# Substitutions in a minibinder against YxdJ

The target was the transcriptional regulatory protein YxdJ from Bacillus subtilis.

Target sequence: MNKIMIVEDSEDIRGLLQNYLEKYGYQTVVAADFTAVLDVFLREKPDVVLLDINLPAYDGYYWCRQIRQHSTSPIIFISARSGEMDQVMAIENGGDDYIEKPFSYDIVLAKIKSQIRRAYGEYAAKQGEKVVEYAGVQLFVERFELRFQDEKSELSKKESKLLEVLLERGEKVTSRDRLMEKTWDTDIFIDDNTLNVYITRLRKKLRELNAPVSIEAVRGEGYQLRAQS

Starting binder sequence: GPVVDVSGFTRLSRILARAFREQEDEIMRRVADEVAREGPNVNAYDVLDMLLEEVFDRFPDIVDDFGEEEDAHLLEFLSAFVDEFVRAQQ

Computed backbone of the complex, before any changes:
């Protein structure tokens, strides 16, 4: 059961948010002392924070910065302020999303669900994990895991290394010699035709994921990635 | 062409024999068409790339049988076949 922290100085809005979110299966906590928002966060350890920008004592931007010194938990700002600059200000202060008042409770719920999926979902990147991405295809380098949308495939170490080299080059042509050197230890002899087998394996895995990416041979030269529209 | 003894090969060699027995003419026709279209920049590695794509297109489950040792046997077989094909086109 996910816990949602609500920082809103209107008792009426706060109560309605609590009732609505609890109806849909969330646990809620509130910060009623607007000089102690960080203390409540650290004690209650919420999964998501709904944070009004206009608060007594310190504004929501201040509290967002304080929380960010301790956590990457999602913070969704709620504000009567609107416009592109206000959204930029929210992101620059470490917020993850923004809801403009007046709001529907369905929008609040949808944004909470989205942030929970992004931050805690099965496919979320762990902190510090190397992920290389091209055209929506993601390689989780340390896990040897290839993903596109809701699908995943496991790679061998050599398959993962070969694909990493191609992904880092983008659409640039990479020669056979460079691919061999980067993928295999230079102190060990490897048949040059081995590259062809590994390219074929990667092509198969990309097709099985329905990825919009292909590995194209550039005749006489090497290989490159292409995104398909 | 050369007689290739595949009696020592595993399940993978049987799949290859079936692929060539059943669809060899079409596979090799499509590879020959691509070689002709690409012109003088095509080398044996390029022909092997084309051949593997045609084989996997028709027999996608073959990739599940690839292992390091079986890859070497497959490559030797296909490379010899590709060399004969390239020589015959000259």
């Amino acid at each position: 059961m996910n816990k949602i922290m609500i920082v809103e100085d209107s008792e009426d809005i706060r109560g309605l948010l609590q009732n609505y979110l609890e109806k849909y299966g969330y646990q809620t906590v509130v910060a009623a002392d607007f000089t102690a928002v960080l203390d409540v966060f650290l004690r209650e350890k919420p999964d998501v924070v709904l944070l009004d920008i206009n608060l007594p004592a310190y504004d929501g931007y201040y509290w967002c910065r304080q929380i960010r010194q301790h956590s990457t938990s999602p913070i969704i700002f709620i504000s009567a302020r609107s416009g592109e600059m206000d959204q930029v200000m929210a992101i620059e202060n470490g917020g993850d999303d923004y809801i403009e008042k007046p709001f529907s409770y369905d929008i609040v719920l949808a944004k909470i669900k989205s942030q929970i999926r992004r931050a805690y979902g099965e496919y979320a990147a762990k902190q510090g994990e190397k992920v290389v991405e091209y055209a929506g295809v993601q390689l989780f380098v340390e896990r040897f895991e290839l993903r596109f949308q809701d699908e995943k495939s496991e790679l061998s170490k050599k398959e993962s290394k070969l694909l990493e080299v191609l992904l880092e080059r983008g659409e640039k042509v990479t020669s056979r010699d460079r691919l061999m050197e980067k993928t295999w230890d230079t102190d060990i002899f490897i048949d040059d035709n081995t590259l062809n087998v590994y390219i074929t394996r990667l092509r198969k895995k990309l097709r099985e994921l329905n990825a919009p990416v292909s590995i194209e041979a550039v005749r006489g030269e090497g290989y490159q990635l292409r995104a398909q529209s | 062409g050369p007689v290739v003894d595949v009696s020592g090969f595993t399940r993978l060699s049987r799949i290859l024999a079936r692929a060539f027995r059943e669809q060899e003419d079409e596979i090799m026709r499509r590879v020959a068409d691509e070689v002709a279209r690409e012109g003088p920049n095509v080398n044996a590695y390029d022909v092997l790339d084309m051949l593997l794509e045609e084989v996997f297109d028709r027999f996608p489950d073959i990739v599940d049988d690839f292992g390091e040792e079986e890859d070497a046997h497959l490559l030797e077989f296909l490379s010899a076949f590709v060399d004969e094909f390239v020589r015959a086109q000259q």

All structures and binding outcomes described here were predicted by computer, and none was measured.

## Asp49 to Gln, Leu52 to Thr, Pro60 to Lys, Gly67 to Trp

In the binder's second helix, Asp49 formed salt bridges with target Arg203 and Arg219 and a hydrogen bond with Tyr223, while Leu52 rested against target Asn196. Binder Pro60 and Gly67 grazed target Lys204 and Arg201, respectively.

Together, the four substitutions sharply decreased predicted affinity. No reliable binding arrangement emerged. Losing the charge of Asp49 was a plausible cause, although this candidate did not isolate it.

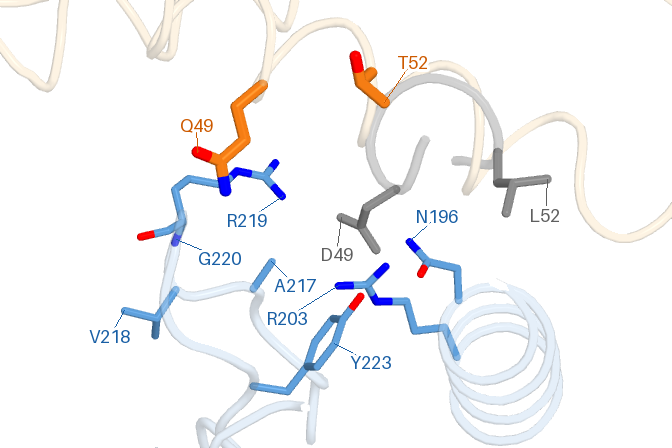
Asp49 to Gln and Leu52 to Thr, overlaid on the earlier pose near target Asn196, Arg203, Arg219 and Tyr223, with old side chains gray, new ones orange and target residues blue. Here and below, any dashes link polar atoms that lie close in one sampled model; the description keeps to bonds found in a majority of the models.

## Glu53 to Ser

Glu53, in the binder's second helix, paired with target Arg203 and Arg207. Carrying serine here, the design was predicted to bind about as well as the baseline, which was kept.

Ser53 made no lasting contact, and binder Glu68 lost its hydrogen bond to target Tyr198. New contacts may have compensated: binder Phe56 reached target Lys204 and Arg207, and Pro60 gained a backbone hydrogen bond with that lysine.

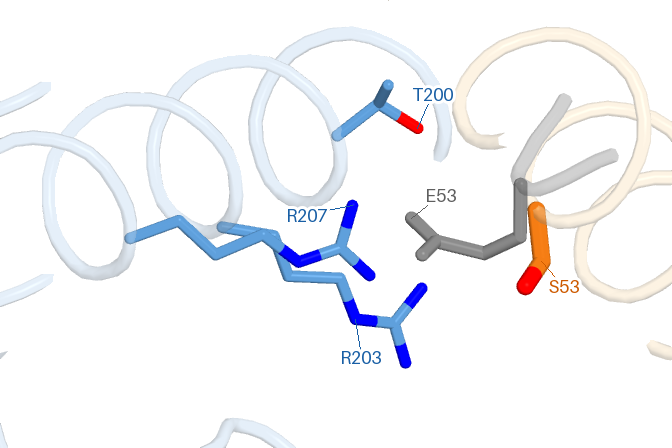
Glu53 to Ser beside target Thr200, Arg203 and Arg207.

## Leu48 to Pro

Binder Leu48 lay against target Asn193 and Asn196. In the proline variant, the modelled interaction was greatly weakened, and the binder could not be placed with confidence. Proline lacks the backbone NH needed for helical hydrogen bonding, so it probably distorted the second helix as well as removing leucine's packing.

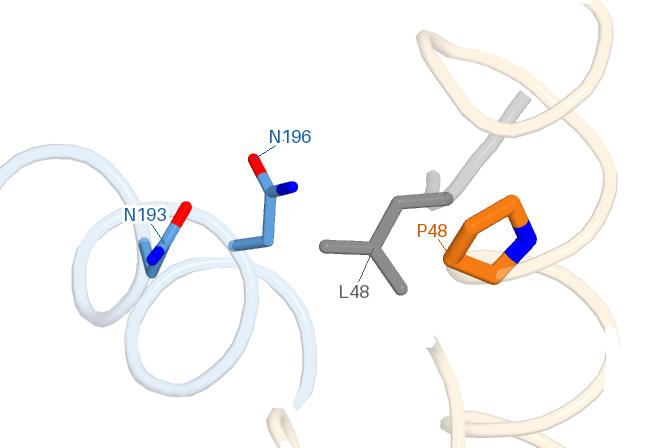
Leu48 to Pro beside target Asn193 and Asn196.

## Asp49 to Tyr

This candidate changed only binder Asp49, the partner of target Arg203, Arg219 and Tyr223. For the tyrosine variant, the interface was predicted to bind far worse, with no well-defined pose. A bulky, neutral ring probably could not replace a compact carboxylate among these polar groups.

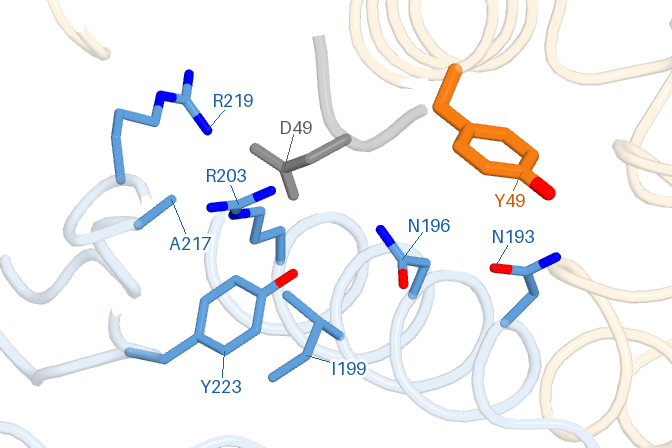
Asp49 to Tyr, overlaid on the earlier pose near target Asn196, Arg203, Arg219 and Tyr223.

## Pro60 to Asp

Pro60, in the binder's third helix, only brushed target Lys204. Applied to this binder, aspartate was predicted to be highly beneficial for binding, and the candidate became the baseline.

Asp60 made equally little contact. Elsewhere, target Arg219 exchanged its salt bridges with binder Glu34 and Asp49 for ones with Glu38 and Asp46. Binder Asp49 gained a hydrogen bond to target Asn196, while Asp46 lost one to target Gly220. The benefit may therefore have been indirect.

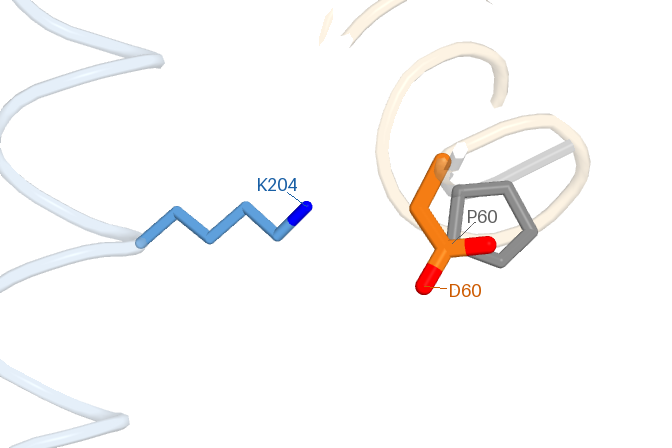
Pro60 to Asp near target Lys204, with the old binder overlaid on the new pose.

## Asn41 to Val, Leu52 to Phe, Phe56 to Gln, Asp60 to Asn

Binder Leu52 covered target Asn196, Val197 and Thr200, and binder Phe56 lay on target Thr200 and Arg201. Binder Asn41 and Asp60 skimmed target Arg219 and Lys204, respectively.

As far as predicted binding went, the combination was severely detrimental, leaving the pose uncertain. Crowding at position 52 or loss of the ring at 56 could have spoiled the packing.

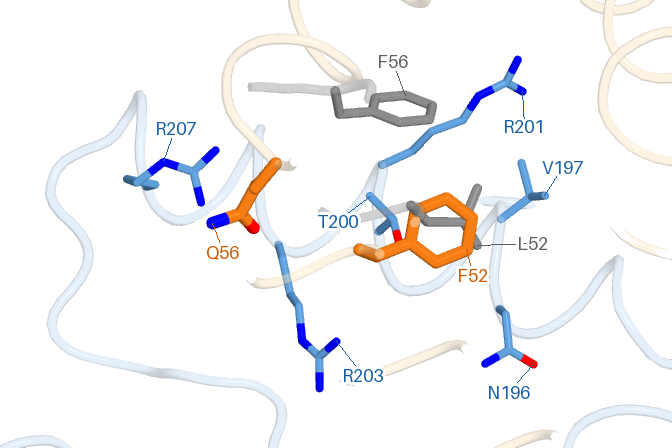
Leu52 to Phe and Phe56 to Gln near target Asn196, Val197, Thr200 and Arg201.

## Tyr45 to Trp, Asp49 to Met, Leu75 to Val

Binder Tyr45 leaned on target Arg176 and made a backbone hydrogen bond with Asn196. Asp49 engaged target Asn196, Arg203 and Tyr223, and Leu75, in the binder's fourth helix, covered target Asn193, Thr194 and Val197.

These substitutions greatly decreased the binder's computed affinity. Trp45 scarcely reached target Asn196, Met49 touched it without polar bonds, and Val75 retained only target Asn193. Each site lost interactions, so all may have contributed.

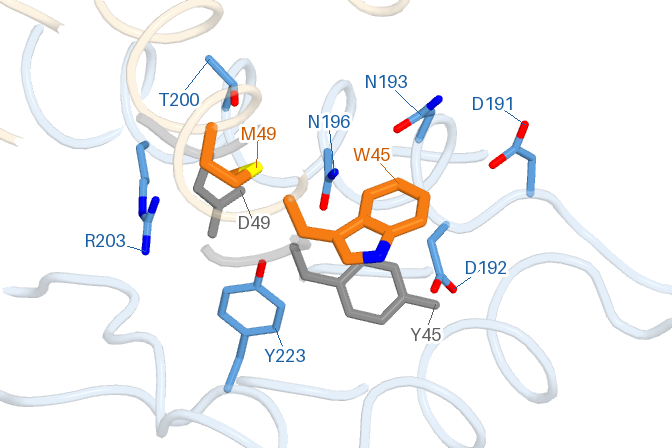
Asp49 to Met and Tyr45 to Trp near target Asp192, Asn196, Arg203 and Tyr223.

## Gly39 to Gln, Asp49 to Phe, Glu68 to Asp

Gly39, in a binder loop, had no persistent contact. Binder Asp49 bonded to target Asn196, Arg203 and Tyr223, and Glu68 paired with target Lys158.

Carrying these substitutions, the design was expected to be a much weaker binder than the baseline. No dependable pose was found. Phenylalanine can reproduce none of the polar bonds of Asp49, making it the likeliest cause.

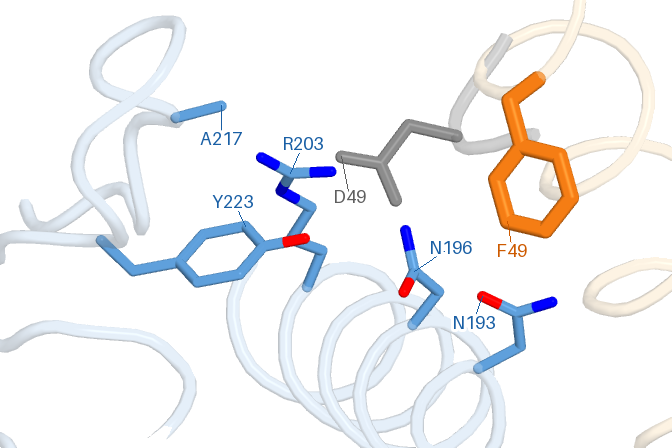
Asp49 to Phe, overlaid on the earlier pose near target Asn196, Arg203 and Tyr223.

## Phe56 to Ser, Val63 to Trp, Glu68 to Lys

Binder Phe56 sat against target Thr200 and Arg201, Val63 grazed that arginine, and Glu68 paired with target Lys158. In this variant, the predicted interaction was greatly weakened.

The binder shifted, and its Leu52 left target Val197. Ser56 hydrogen-bonded to target Arg207, Trp63 remained marginal, and Lys68 had no steady partner. Lost aromatic packing and the charge reversal were both plausible causes.

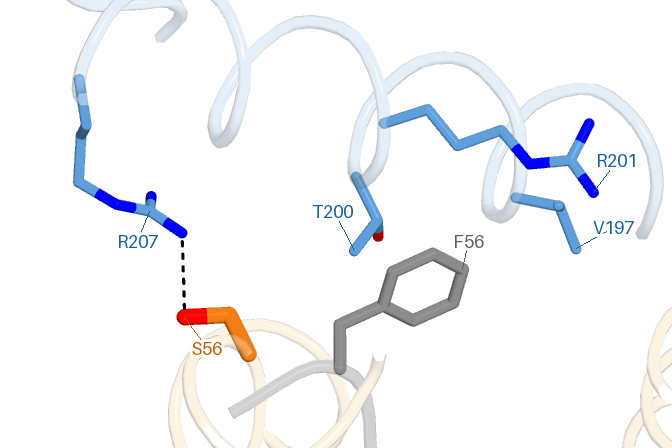
Phe56 to Ser near target Val197, Thr200, Arg201 and Arg207.

## Asp71 to Asn

Asp71, in the binder's fourth helix, formed a salt bridge with target Arg201. For the asparagine variant, the modelled interface bound worse. Asn71 hydrogen-bonded to that arginine and touched target Val197. Because the two side chains are similar in size, the result suggested that the charge itself mattered.

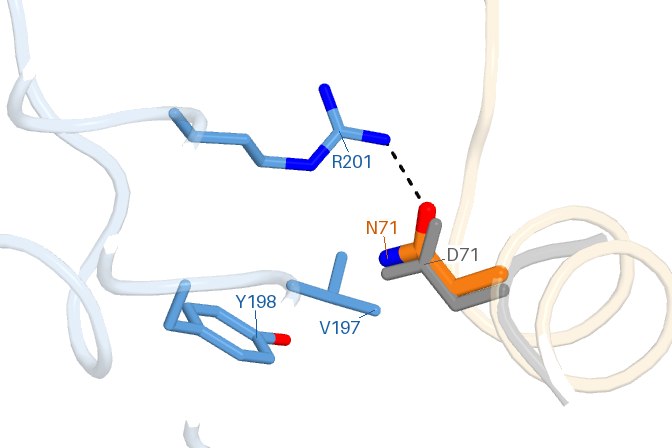
Asp71 to Asn beside target Val197, Tyr198 and Arg201.

## Met50 to Phe, Glu53 to Asp, Glu54 to Arg, Asp83 to Arg

Of these binder residues, only Glu53 had steady partners, target Arg203 and Arg207. Applied together, the substitutions were predicted to be highly detrimental to binding, and the complex was poorly defined. Replacing two acids with arginines may have disfavored approach to this positively charged site.

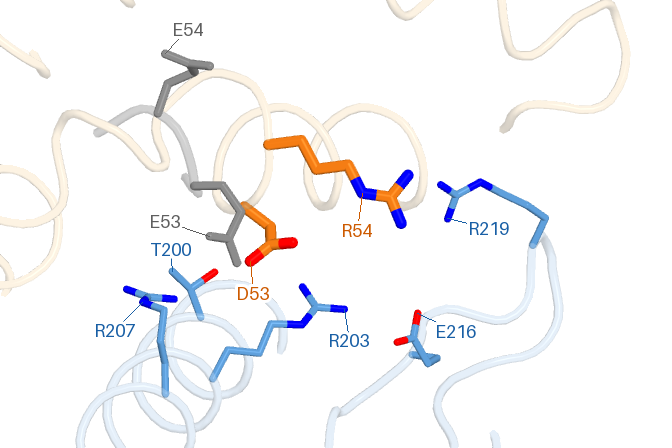
Glu53 to Asp and Glu54 to Arg near target Arg203, Arg207 and Arg219.

## Asp49 to Ile

Binder Asp49 hydrogen-bonded to target Asn196 and Tyr223 and paired with Arg203. For predicted binding, isoleucine alone was severely detrimental, and no convincing pose remained. As with tyrosine, the likely explanation was loss of a small, charged hydrogen-bond acceptor.

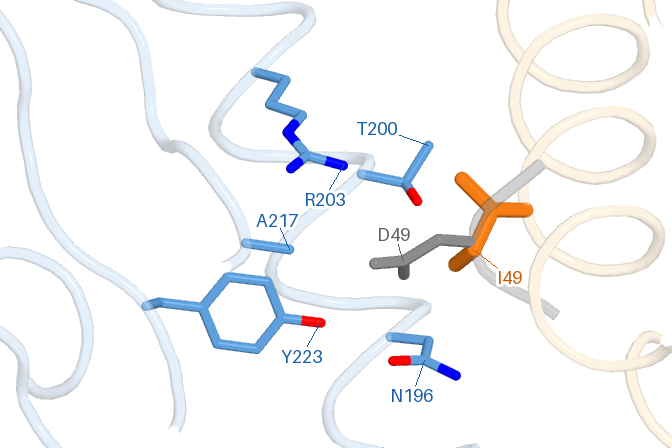
Asp49 to Ile near target Asn196, Arg203 and Tyr223.

## Glu38 to Trp, Val42 to Met, Glu53 to Asp, Glu68 to Gln

The three binder glutamates formed salt bridges: Glu38 with target Arg219, Glu53 with target Arg203 and Arg207, and Glu68 with target Lys158. Binder Val42 lightly touched target Arg219.

The combined change decreased predicted affinity. Trp38 lay against target Arg219 with a backbone hydrogen bond, and Met42 stayed peripheral. All those salt bridges disappeared, as did that of binder Asp46, suggesting that the new packing could not offset the lost charge pairing.

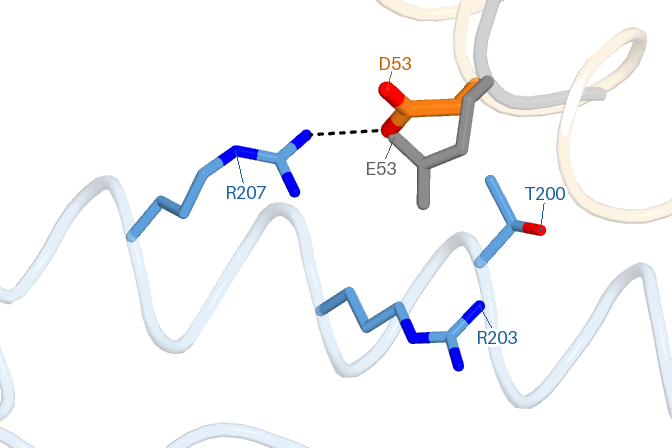
Glu53 to Asp beside target Thr200, Arg203 and Arg207.

## Glu38 to Asp, Asp49 to Lys, Asp64 to Asn

These binder acids paired with target Arg219, Arg203 and Lys204, respectively. Carrying all three substitutions, the design was predicted to bind far more weakly than the baseline. Its placement was unresolved, but repulsion between Lys49 and target Arg203 may have contributed.

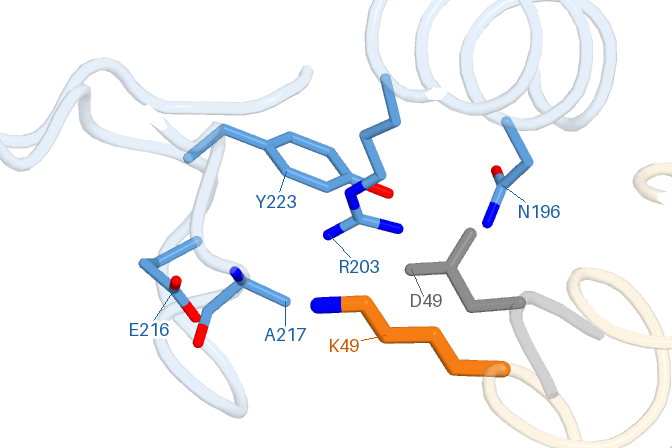
Asp49 to Lys, overlaid on the earlier pose near target Asn196, Arg203 and Tyr223.

## Val3 to Asn, Val35 to Ala, Met50 to Phe, Glu53 to Gln

Binder Val3, Val35 and Met50 had no sustained target contact, whereas Glu53 bridged target Arg203 and Arg207. In this variant, the computed interaction was strengthened, and all four substitutions entered the baseline.

Gln53 only skimmed those arginines and target Thr200, and the other three residues still lacked partners. Binder Asn41 gained a backbone hydrogen bond with target Arg219. That may have helped, but no single substitution could be credited.

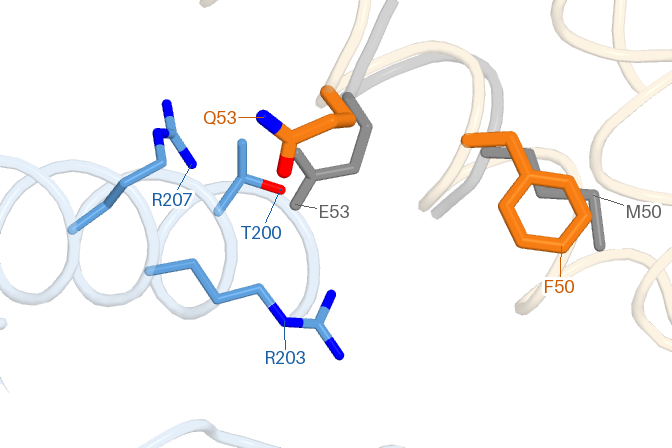
Glu53 to Gln and Met50 to Phe, with target Thr200, Arg203 and Arg207.

## Val6 to Thr, Leu12 to Arg, Asp60 to Pro

Binder Val6, in a loop, and Leu12, in the first helix, made no regular contact, while Asp60 brushed target Lys204. For this variant, the interface was predicted to bind better, and the substitutions were kept.

The contacts were essentially unchanged and did not explain the gain. The return of proline indicated that Asp60 was not essential in this background.

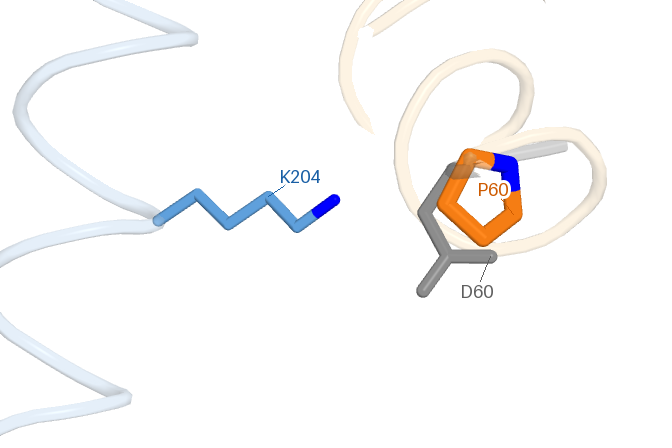
Asp60 to Pro beside target Lys204.

## The resulting design and what the target favors

The last candidate was the best overall, with far better predicted binding than the start and a confidently modelled interface. It carried Val3 to Asn, Val6 to Thr, Leu12 to Arg, Val35 to Ala, Met50 to Phe and Glu53 to Gln, none of which supplied a firm target contact.

Final binder sequence: GPNVDTSGFTRRSRILARAFREQEDEIMRRVADEAAREGPNVNAYDVLDFLLQEVFDRFPDIVDDFGEEEDAHLLEFLSAFVDEFVRAQQ

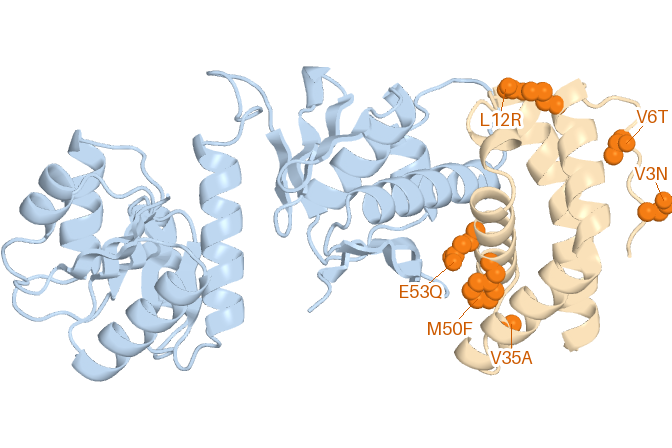
The final complex, with the target pale blue, the binder pale orange and side chains that differ from the start as orange spheres.

The predictions favor acidic binder residues facing the target's basic ones. Asp49, against target Asn196, Arg203 and Tyr223, had the strongest support, since every candidate that replaced it fared far worse. Asp71 also outperformed its neutral amide opposite target Arg201. Less directly tested were the final salt bridges from Glu38 and Asp46 to target Arg219, Asp57 to target Arg207, and Asp64 to target Lys204. Position 53 did not need a charge.

They also favor keeping the binder's aromatic Tyr45 and Phe56 and its leucines at 48, 52 and 75, which lay along the target helix from Asp192 to Arg201, although most were changed only in combinations. Predicted binding argues against proline at 48, a bulky, nonpolar or basic residue at 49, loss of charge at 71 and, more tentatively, replacing the binder's acids with bases.